An isoleucine on a loop of the target, the dimerization subunit TsaB of a tRNA threonylcarbamoyltransferase complex from a Planctomycetota bacterium, lies against both the framework and the binding loops (CDRs) of the starting nanobody. All structures and binding outcomes here are computed, not measured.

Target: MLLAFESIARTASACLVDAAGREVAFADLAGGEAERGLVSLLDGLIRAHGLPTELAVAAGPGSFTGLRIGVVAARTLGWIEHLPVHAVDSLAARAAEAGDGLWWVLISLKRDTTFHGLFRVQGGVVETLQPTVAALDAAAAILHPLTAQAVAIGPALSSKPDLASRWCPGIALGEVAQLTARGVARLARQVPPQAWDKILPAYHQASAPELQRARAAQTQPPNPSQLSP

Starting nanobody: QVQLVETGGGLVQAGGSLRLSCAASGNISRLAAMGWYRQAPGKQRELVAAIISSGDTNYADSVQGRFTISRDNAKNAVYLQMNSLTPEDTAVYFCNAAAAYEPFSEEPYAYWGQGTQVTVSS

In silico complex, binder last:
Amino acid sequence: MLLAFESIARTASACLVDAAGREVAFADLAGGEAERGLVSLLDGLIRAHGLPTELAVAAGPGSFTGLRIGVVAARTLGWIEHLPVHAVDSLAARAAEAGDGLWWVLISLKRDTTFHGLFRVQGGVVETLQPTVAALDAAAAILHPLTAQAVAIGPALSSKPDLASRWCPGIALGEVAQLTARGVARLARQVPPQAWDKILPAYHQASAPELQRARAAQTQPPNPSQLSP
Amino acid sequence: QVQLVETGGGLVQAGGSLRLSCAASGNISRLAAMGWYRQAPGKQRELVAAIISSGDTNYADSVQGRFTISRDNAKNAVYLQMNSLTPEDTAVYFCNAAAAYEPFSEEPYAYWGQGTQVTVSS
Repeated sequence: MLLAFESIARTASACLVDAAGREVAFADLAGGEAERGLVSLLDGLIRAHGLPTELAVAAGPGSFTGLRIGVVAARTLGWIEHLPVHAVDSLAARAAEAGDGLWWVLISLKRDTTFHGLFRVQGGVVETLQPTVAALDAAAAILHPLTAQAVAIGPALSSKPDLASRWCPGIALGEVAQLTARGVARLARQVPPQAWDKILPAYHQASAPELQRARAAQTQPPNPSQLSP
Repeated sequence: QVQLVETGGGLVQAGGSLRLSCAASGNISRLAAMGWYRQAPGKQRELVAAIISSGDTNYADSVQGRFTISRDNAKNAVYLQMNSLTPEDTAVYFCNAAAAYEPFSEEPYAYWGQGTQVTVSS
């Protein structure tokens, strides 16, 4: 059995599937916080259904705190139980959860920045046409030519309701729902697993908050007034 | 880390041509797209042209048919051939590279060049 989980926002979910990919169990925190509840959620499924043979985790994009909680859980279980970990992209997993179609997935990370990617799902198999990239909300995003034929989905449609139409005029708008562990489970076995020790958590970095601010400054477009005189 | 180096800007008369170059170096395997933005004084930065790793291209309506973006995969460089230039094309042109999201990476999501001035005189 494969145990899939995500904590890419404030809350979390977990999904247990069998070797054929059929759902055995699903649980979420129903508004509870991932920081306080993810481990108990996973433990409850393991106690009820036995140890899994594989893990899958949404590796982002997502909230910084939520991703760290998920990384720690995946590394801890993978280490203790010697389990392979499928680390999957959040936007690709969201497309997998939507079912067959051509999906332009948008997930908001920051007030001024949105992640997006373009995925085709056929027979449950996810093809990445444009990998997940970040774009500044105020700027035009670089879009795959097929984006105009897609349906836009994901929670950025709710939190930033005009963004998709601004980036791609006339785009069809679909579901605003956030990724759950079901999407992680559906994508998991299409992504090669990694050993737990290949997933490097950010806590090995000194001055992580300072490094985060420095990276944010590097991703800001230069202001023309800041160029040479 | 990725570094972008732009060349090819300058002053040109209306109706003329320029070719901008942008070379990417460093950890370039993550780059999903490269392109050119421009910003005139007092205006918002706008996308001019982009090329995706598949080779597909996009252009702003205002430059369609006049500008051509191309990529040299061996040199990890993109070029913007700008023909039939008008004074409305005067701006600082920025190379941009969008990095594919990589789980648990500390690398930036995007990279920008320092910009190169293009001035089109009457």

Numbering is sequential along each chain, with no antibody scheme. That isoleucine is the target's Ile142, while the nanobody's CDR3 reaches toward target Ala59, Val71 and Phe115. Each candidate makes replacements in the running best, initially the starting nanobody.

What happens with D56N in CDR2 plus F104L and E106P in CDR3?

Result: The candidate ranks worse. Before, Asp56 touches target Pro145, Phe104 meets target Ala59, Val71 and Ile199, and Glu106 contacts target Gln205 and Arg215. The candidate has no reliable pose, and no single replacement can be blamed.

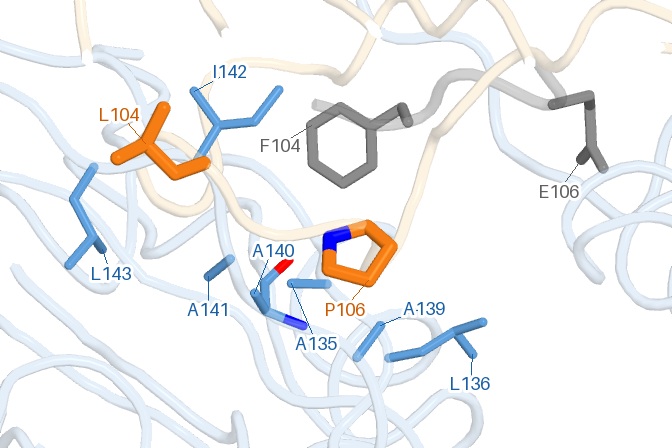
F104L and E106P laid onto the earlier pose near target Ala140 to Leu143, with old side chains gray, new ones orange and target residues blue. Here and below, any dashes link polar atoms that lie close in one sampled model; the description keeps to bonds found in a majority of the models.

How does A99L, in CDR3, fare?

Result: Computed binding goes up sharply, and Leu99 is carried forward. Like alanine, it only grazes target Thr132 and Val133, though binder Tyr111 gains contact with target Gln218. The contacts hardly explain the gain; leucine may support the loop's shape.

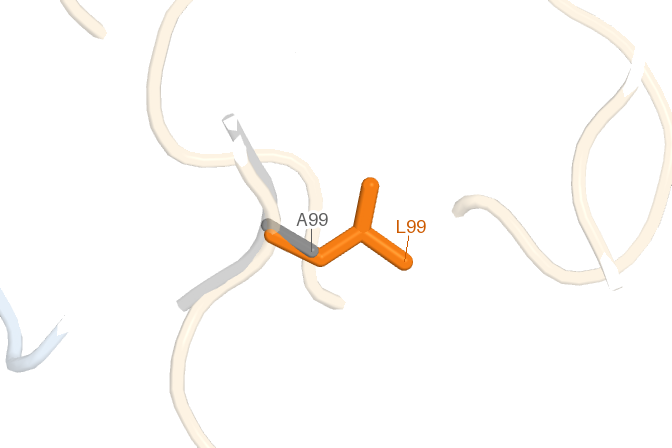
A99L, with no target residue close enough to draw.

What does F104L do alone?

Result: Predicted affinity is far lower. Phe104 packs against target Ala59, Val71, Ala87 and Ile199 and makes a backbone hydrogen bond with Ala59. With leucine, no dependable pose emerges, suggesting that this hydrophobic patch needs the broader ring.

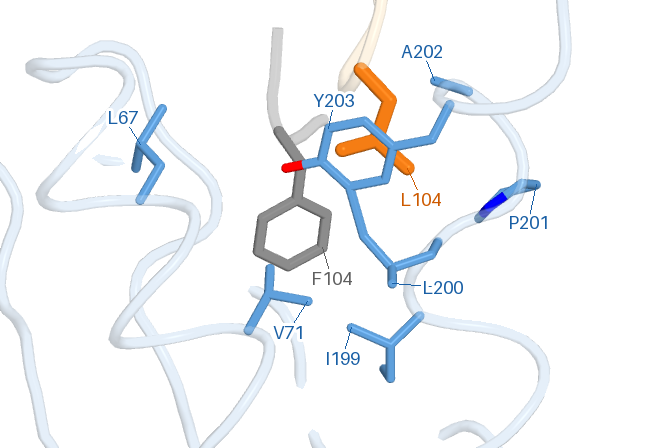
F104L laid onto the earlier pose, among target Leu67, Val71, Ile199 and Tyr203.

And Y101W, which enlarges a CDR3 ring?

Result: It ranks far worse. Tryptophan keeps tyrosine's contacts with target Gly60, Pro61, Phe115 and Thr132 but loses the hydrogen bond to target Ala59's backbone. The missing hydroxyl or the extra bulk may be responsible.

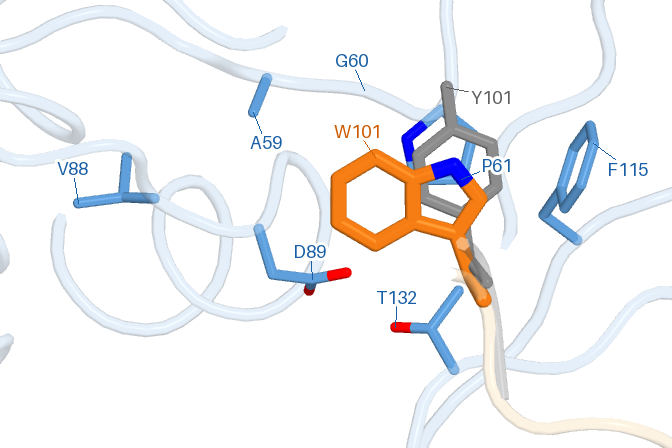
Y101W beside target Ala59, Pro61, Phe115 and Thr132.

Where do D56S, L99P and F104L lead together?

Result: Computed binding goes down steeply, with no trustworthy pose. The candidate gives up Asp56, which touches target Pro145, and the helpful Leu99. Losing Phe104, already costly alone, could be explanation enough.

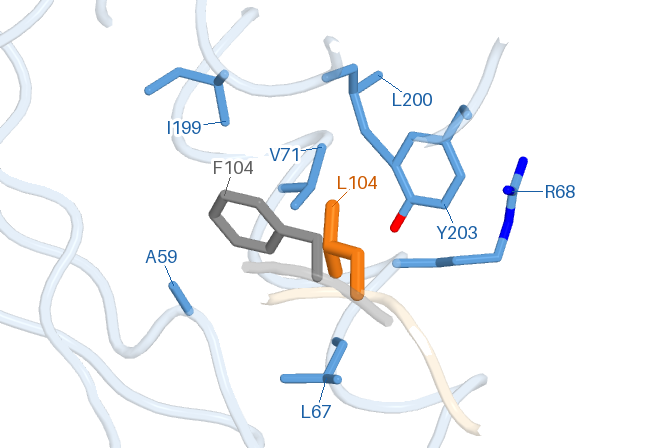
F104L laid onto the earlier pose, near target Ala59, Leu67 and Val71.

What about M34D in CDR1 with S105N and Y111Q in CDR3?

Result: This candidate ranks far worse and cannot be placed with confidence. Met34 and Ser105 have only glancing contact with the target, while Tyr111 rests on target Gln218. Position 34 usually faces a nanobody's core, so a charge there might disturb the fold.

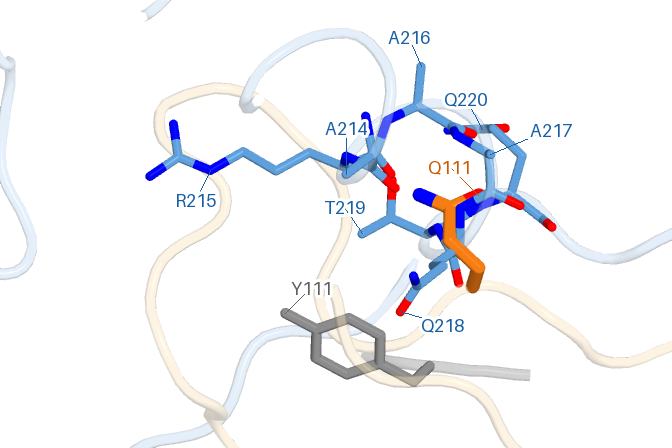
Y111Q laid onto the earlier pose, beside target Arg215, Gln218 and Thr219.

How does A98Q, near the start of CDR3, compare?

Result: Predicted affinity is higher, making this the running best. Alanine touches target Val133; the longer glutamine also reaches Ile142, plausibly filling spare room. Binder Asp56 gains a hydrogen bond to target His144, and Phe104 trades target Ala59 and Ile199 for Phe64 and Leu67.

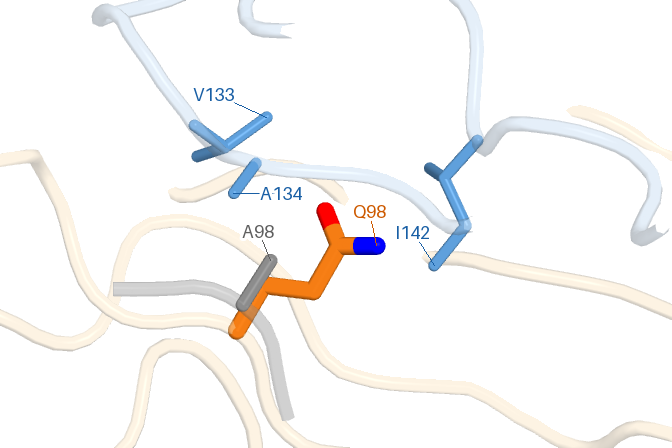
A98Q with target Val133, Ala134 and Ile142.

What follows from combining D56S, Q98A and Y109P?

Result: The combination ranks far worse. Ser56 loses target His144, and Ala98 loses target Ile142. Binder Tyr109 spans target Leu109, Phe115, Ala134 and Arg215, whereas proline keeps only Ala134. The pose shifts and framework contacts break, so the damage cannot be assigned to one replacement.

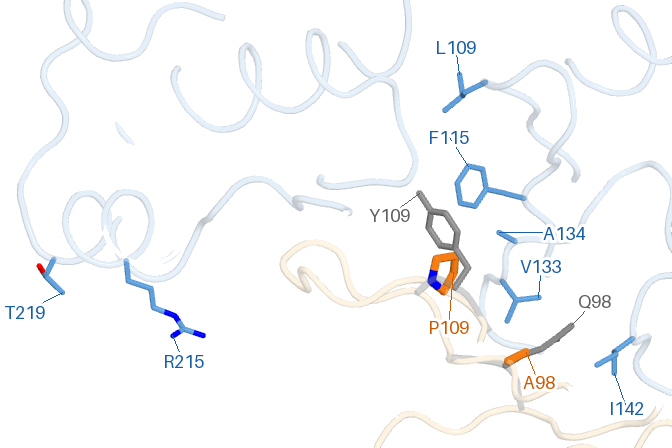
Y109P and Q98A near target Phe115, Val133, Ile142 and Arg215.

What does a positive charge in CDR3 do, in S105R?

Result: Computed binding goes down. Serine's backbone hydrogen bond to target Arg215 gives way to arginine's contact with target Ala202 and hydrogen bond to Gln205. The pose shifts, taking binder Phe104 off target Phe64 and Leu67, which may outweigh the new contacts.

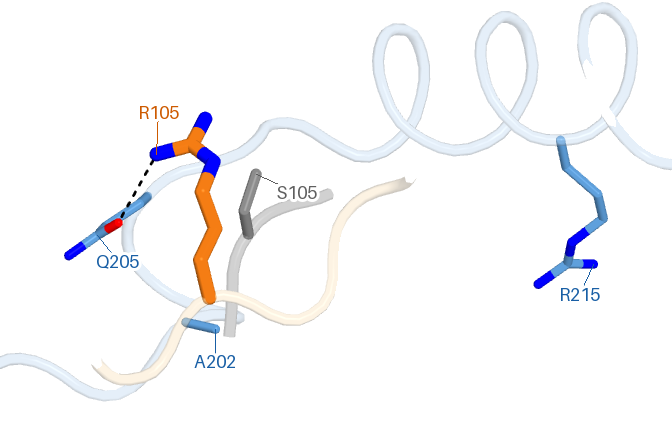
S105R with target Ala202, Gln205 and Arg215.

And adding a hydroxyl, with F104Y?

Result: Predicted affinity is lower. Tyrosine keeps target Val71 and Leu200 but leaves Phe64, Leu67, Arg68 and Tyr203 for Ala59 and Ile199. Its hydroxyl finds no hydrogen bond with the target and probably suits this greasy patch poorly.

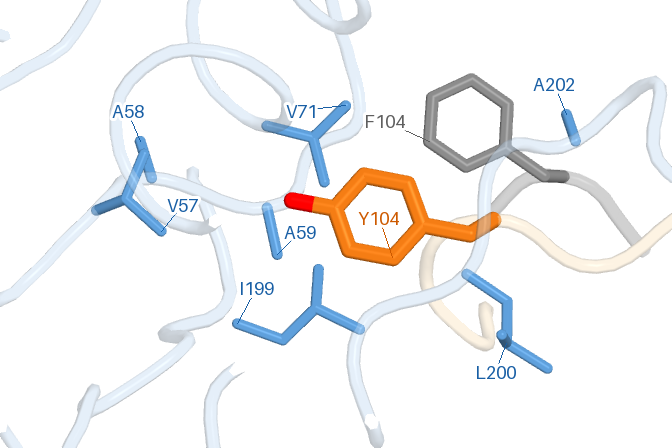
F104Y among target Ala59, Val71, Ile199 and Leu200.

What comes of removing a CDR3 methyl group with A100G?

Result: The candidate ranks far worse. Alanine sits against target Pro131, while glycine merely brushes Thr132 and Val133, and binder Tyr109 loses target Arg215. Lost packing and a floppier loop may both contribute.

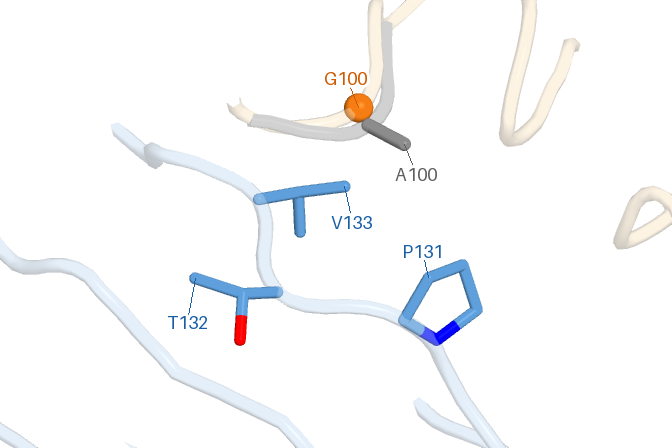
A100G beside target Pro131, Thr132 and Val133.

How do I52F and D56P in CDR2 fare alongside E106P?

Result: Computed binding goes up, and all three join the running best. Ile52 touches only target His144, whereas phenylalanine also covers Gln130, Ile142 and Leu143. Pro56 gives up the hydrogen bond to target His144 but still packs there and on Pro145. Pro106 settles against target Leu211, which glutamate only skims. Broader packing and stiffer loops may help, though no replacement is isolated.

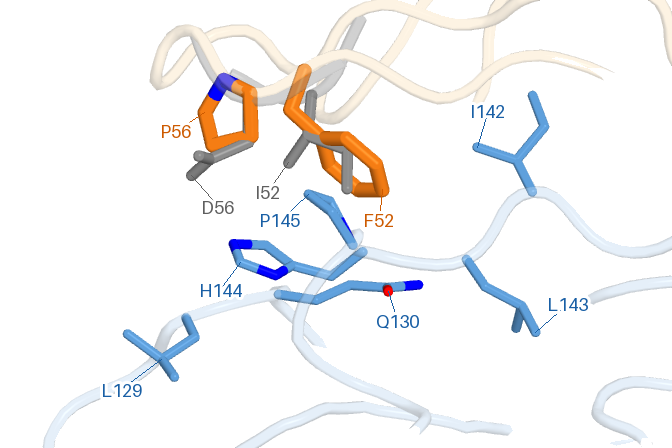
I52F and D56P along target Gln130 and Ile142 to Pro145.

What if F52Y, P103V and F104L come together?

Result: Predicted affinity is much lower. Tyr52 adds hydrogen bonds to target Gln130 and the backbone of Ile142 through His144. However, Val103 loses target Leu200, and Leu104 loses target Leu67, Leu200 and Tyr203. F104L is the likely cause given its showing alone, so Tyr52's own worth stays unknown.

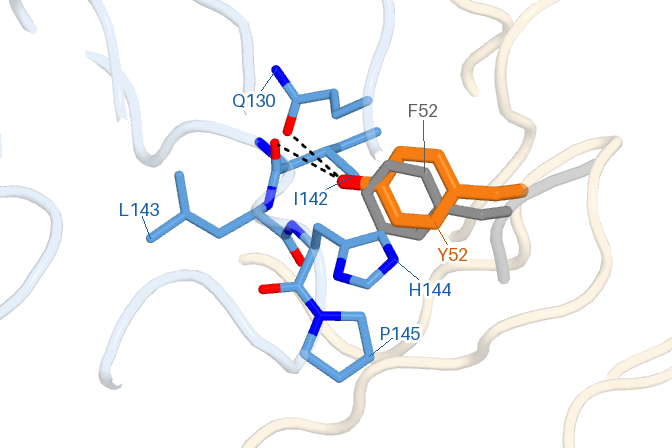
F52Y with target Gln130, Ile142, Leu143 and His144.

How does the trio P56G, Y109E and Y111F compare?

Result: It ranks worse. Gly56 lets go of target His144 and Pro145. Glu109 loses tyrosine's packing on target Phe115 and its hydrogen bonds with Arg215 and Thr219, forming no salt bridge in return. Phe111 packs more closely on target Gln218, apparently too little to compensate.

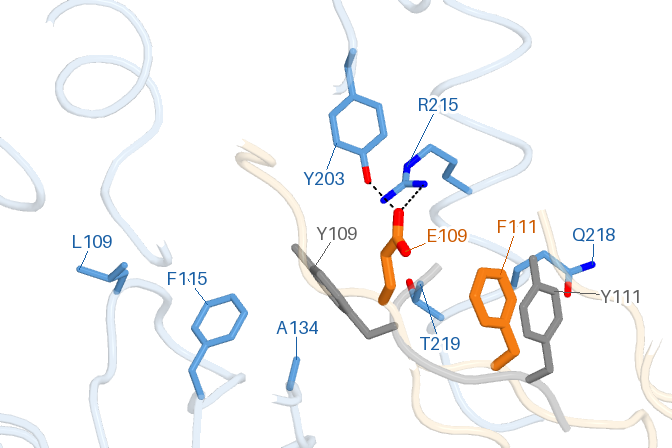
Y109E and Y111F near target Phe115, Arg215, Gln218 and Thr219.

What does P103L do within CDR3?

Result: Computed binding is about unchanged, so Pro103 stays. Leucine keeps target Ala59 and swaps Leu200 for Leu67, seemingly an even exchange of hydrophobic contacts.

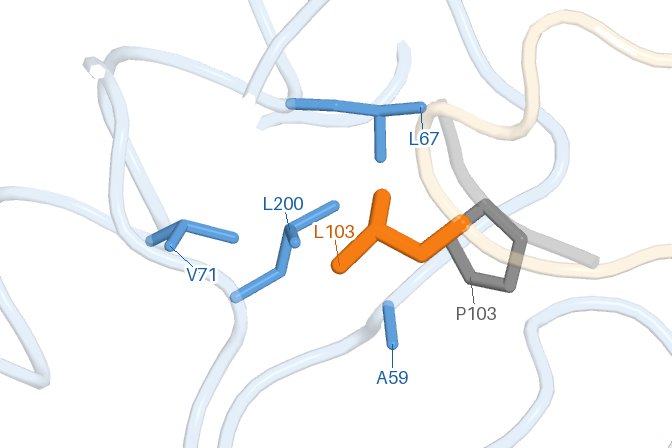
P103L among target Ala59, Leu67, Val71 and Leu200.

What about enlarging three alanines with A33V, A100M and A110V?

Result: Predicted affinity is far lower. Val33 now presses on target Ile142, Met100 retains target Pro131, and Val110 remains peripheral. Binder Gln98 loses Ile142, hinting at crowding, though the individual effects are unresolved.

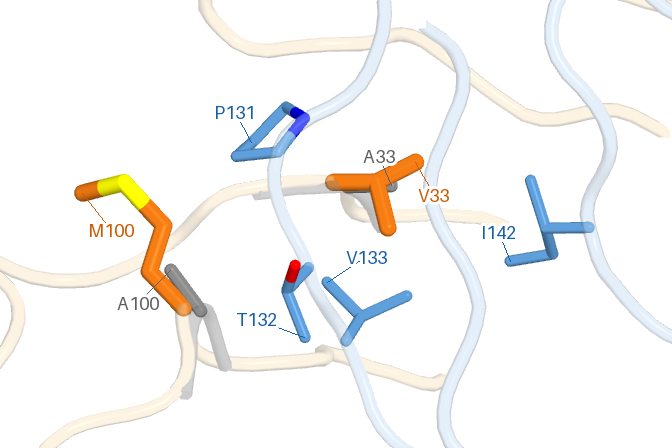
A100M and A33V beside target Pro131, Val133 and Ile142.

And A33F alone, in CDR1?

Result: It ranks far worse. Alanine scarcely touches target Ile142, while phenylalanine packs on it and Val133. Binder Gln98 loses Ile142, despite gaining a hydrogen bond to target Ala134's backbone, and binder Tyr37 loses packing on target Ala140. The ring appears to displace useful neighbors.

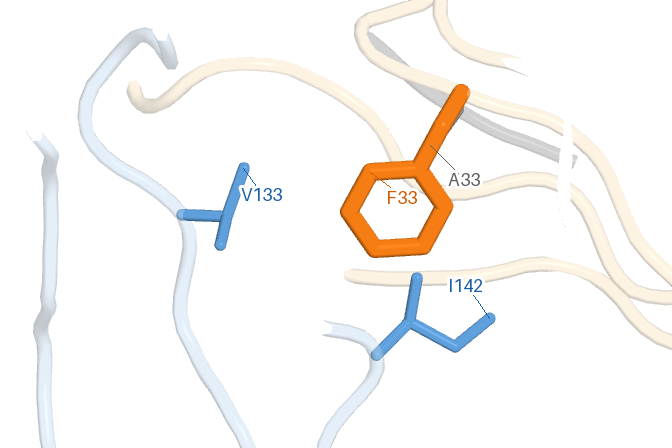
A33F against target Val133 and Ile142.

The overall best carries I52F, D56P, A98Q, A99L and E106P. It ranks far better than the start, with a confidently predicted interface.

Final nanobody: QVQLVETGGGLVQAGGSLRLSCAASGNISRLAAMGWYRQAPGKQRELVAAIFSSGPTNYADSVQGRFTISRDNAKNAVYLQMNSLTPEDTAVYFCNAQLAYEPFSPEPYAYWGQGTQVTVSS

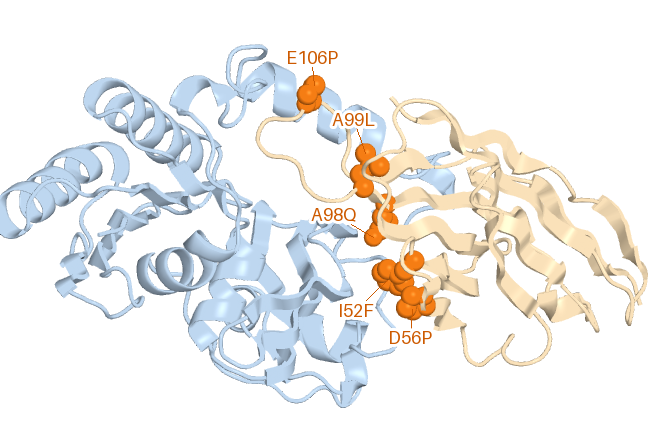
The final complex, target pale blue and binder pale orange, with side chains that differ from the start as orange spheres.

For this target, the predictions favor aromatic anchors in CDR3: Phe104 against the target's hydrophobic Phe64, Leu67, Leu200 and Tyr203, Tyr101 against its Pro61 and Phe115, and probably Tyr109 reaching its Arg215. They favor surrounding target Ile142 with Gln98 and framework Tyr37 and Leu47, while keeping position 33 small. Phe52, Pro56 and Pro106 are favored as a set, Leu99 helps despite little contact, and Ala100 suits target Pro131. Position 103 accepts proline or leucine. The predictions argue against leucine or tyrosine at 104, tryptophan at 101, glycine at 100, arginine at 105 and a bulky ring at 33.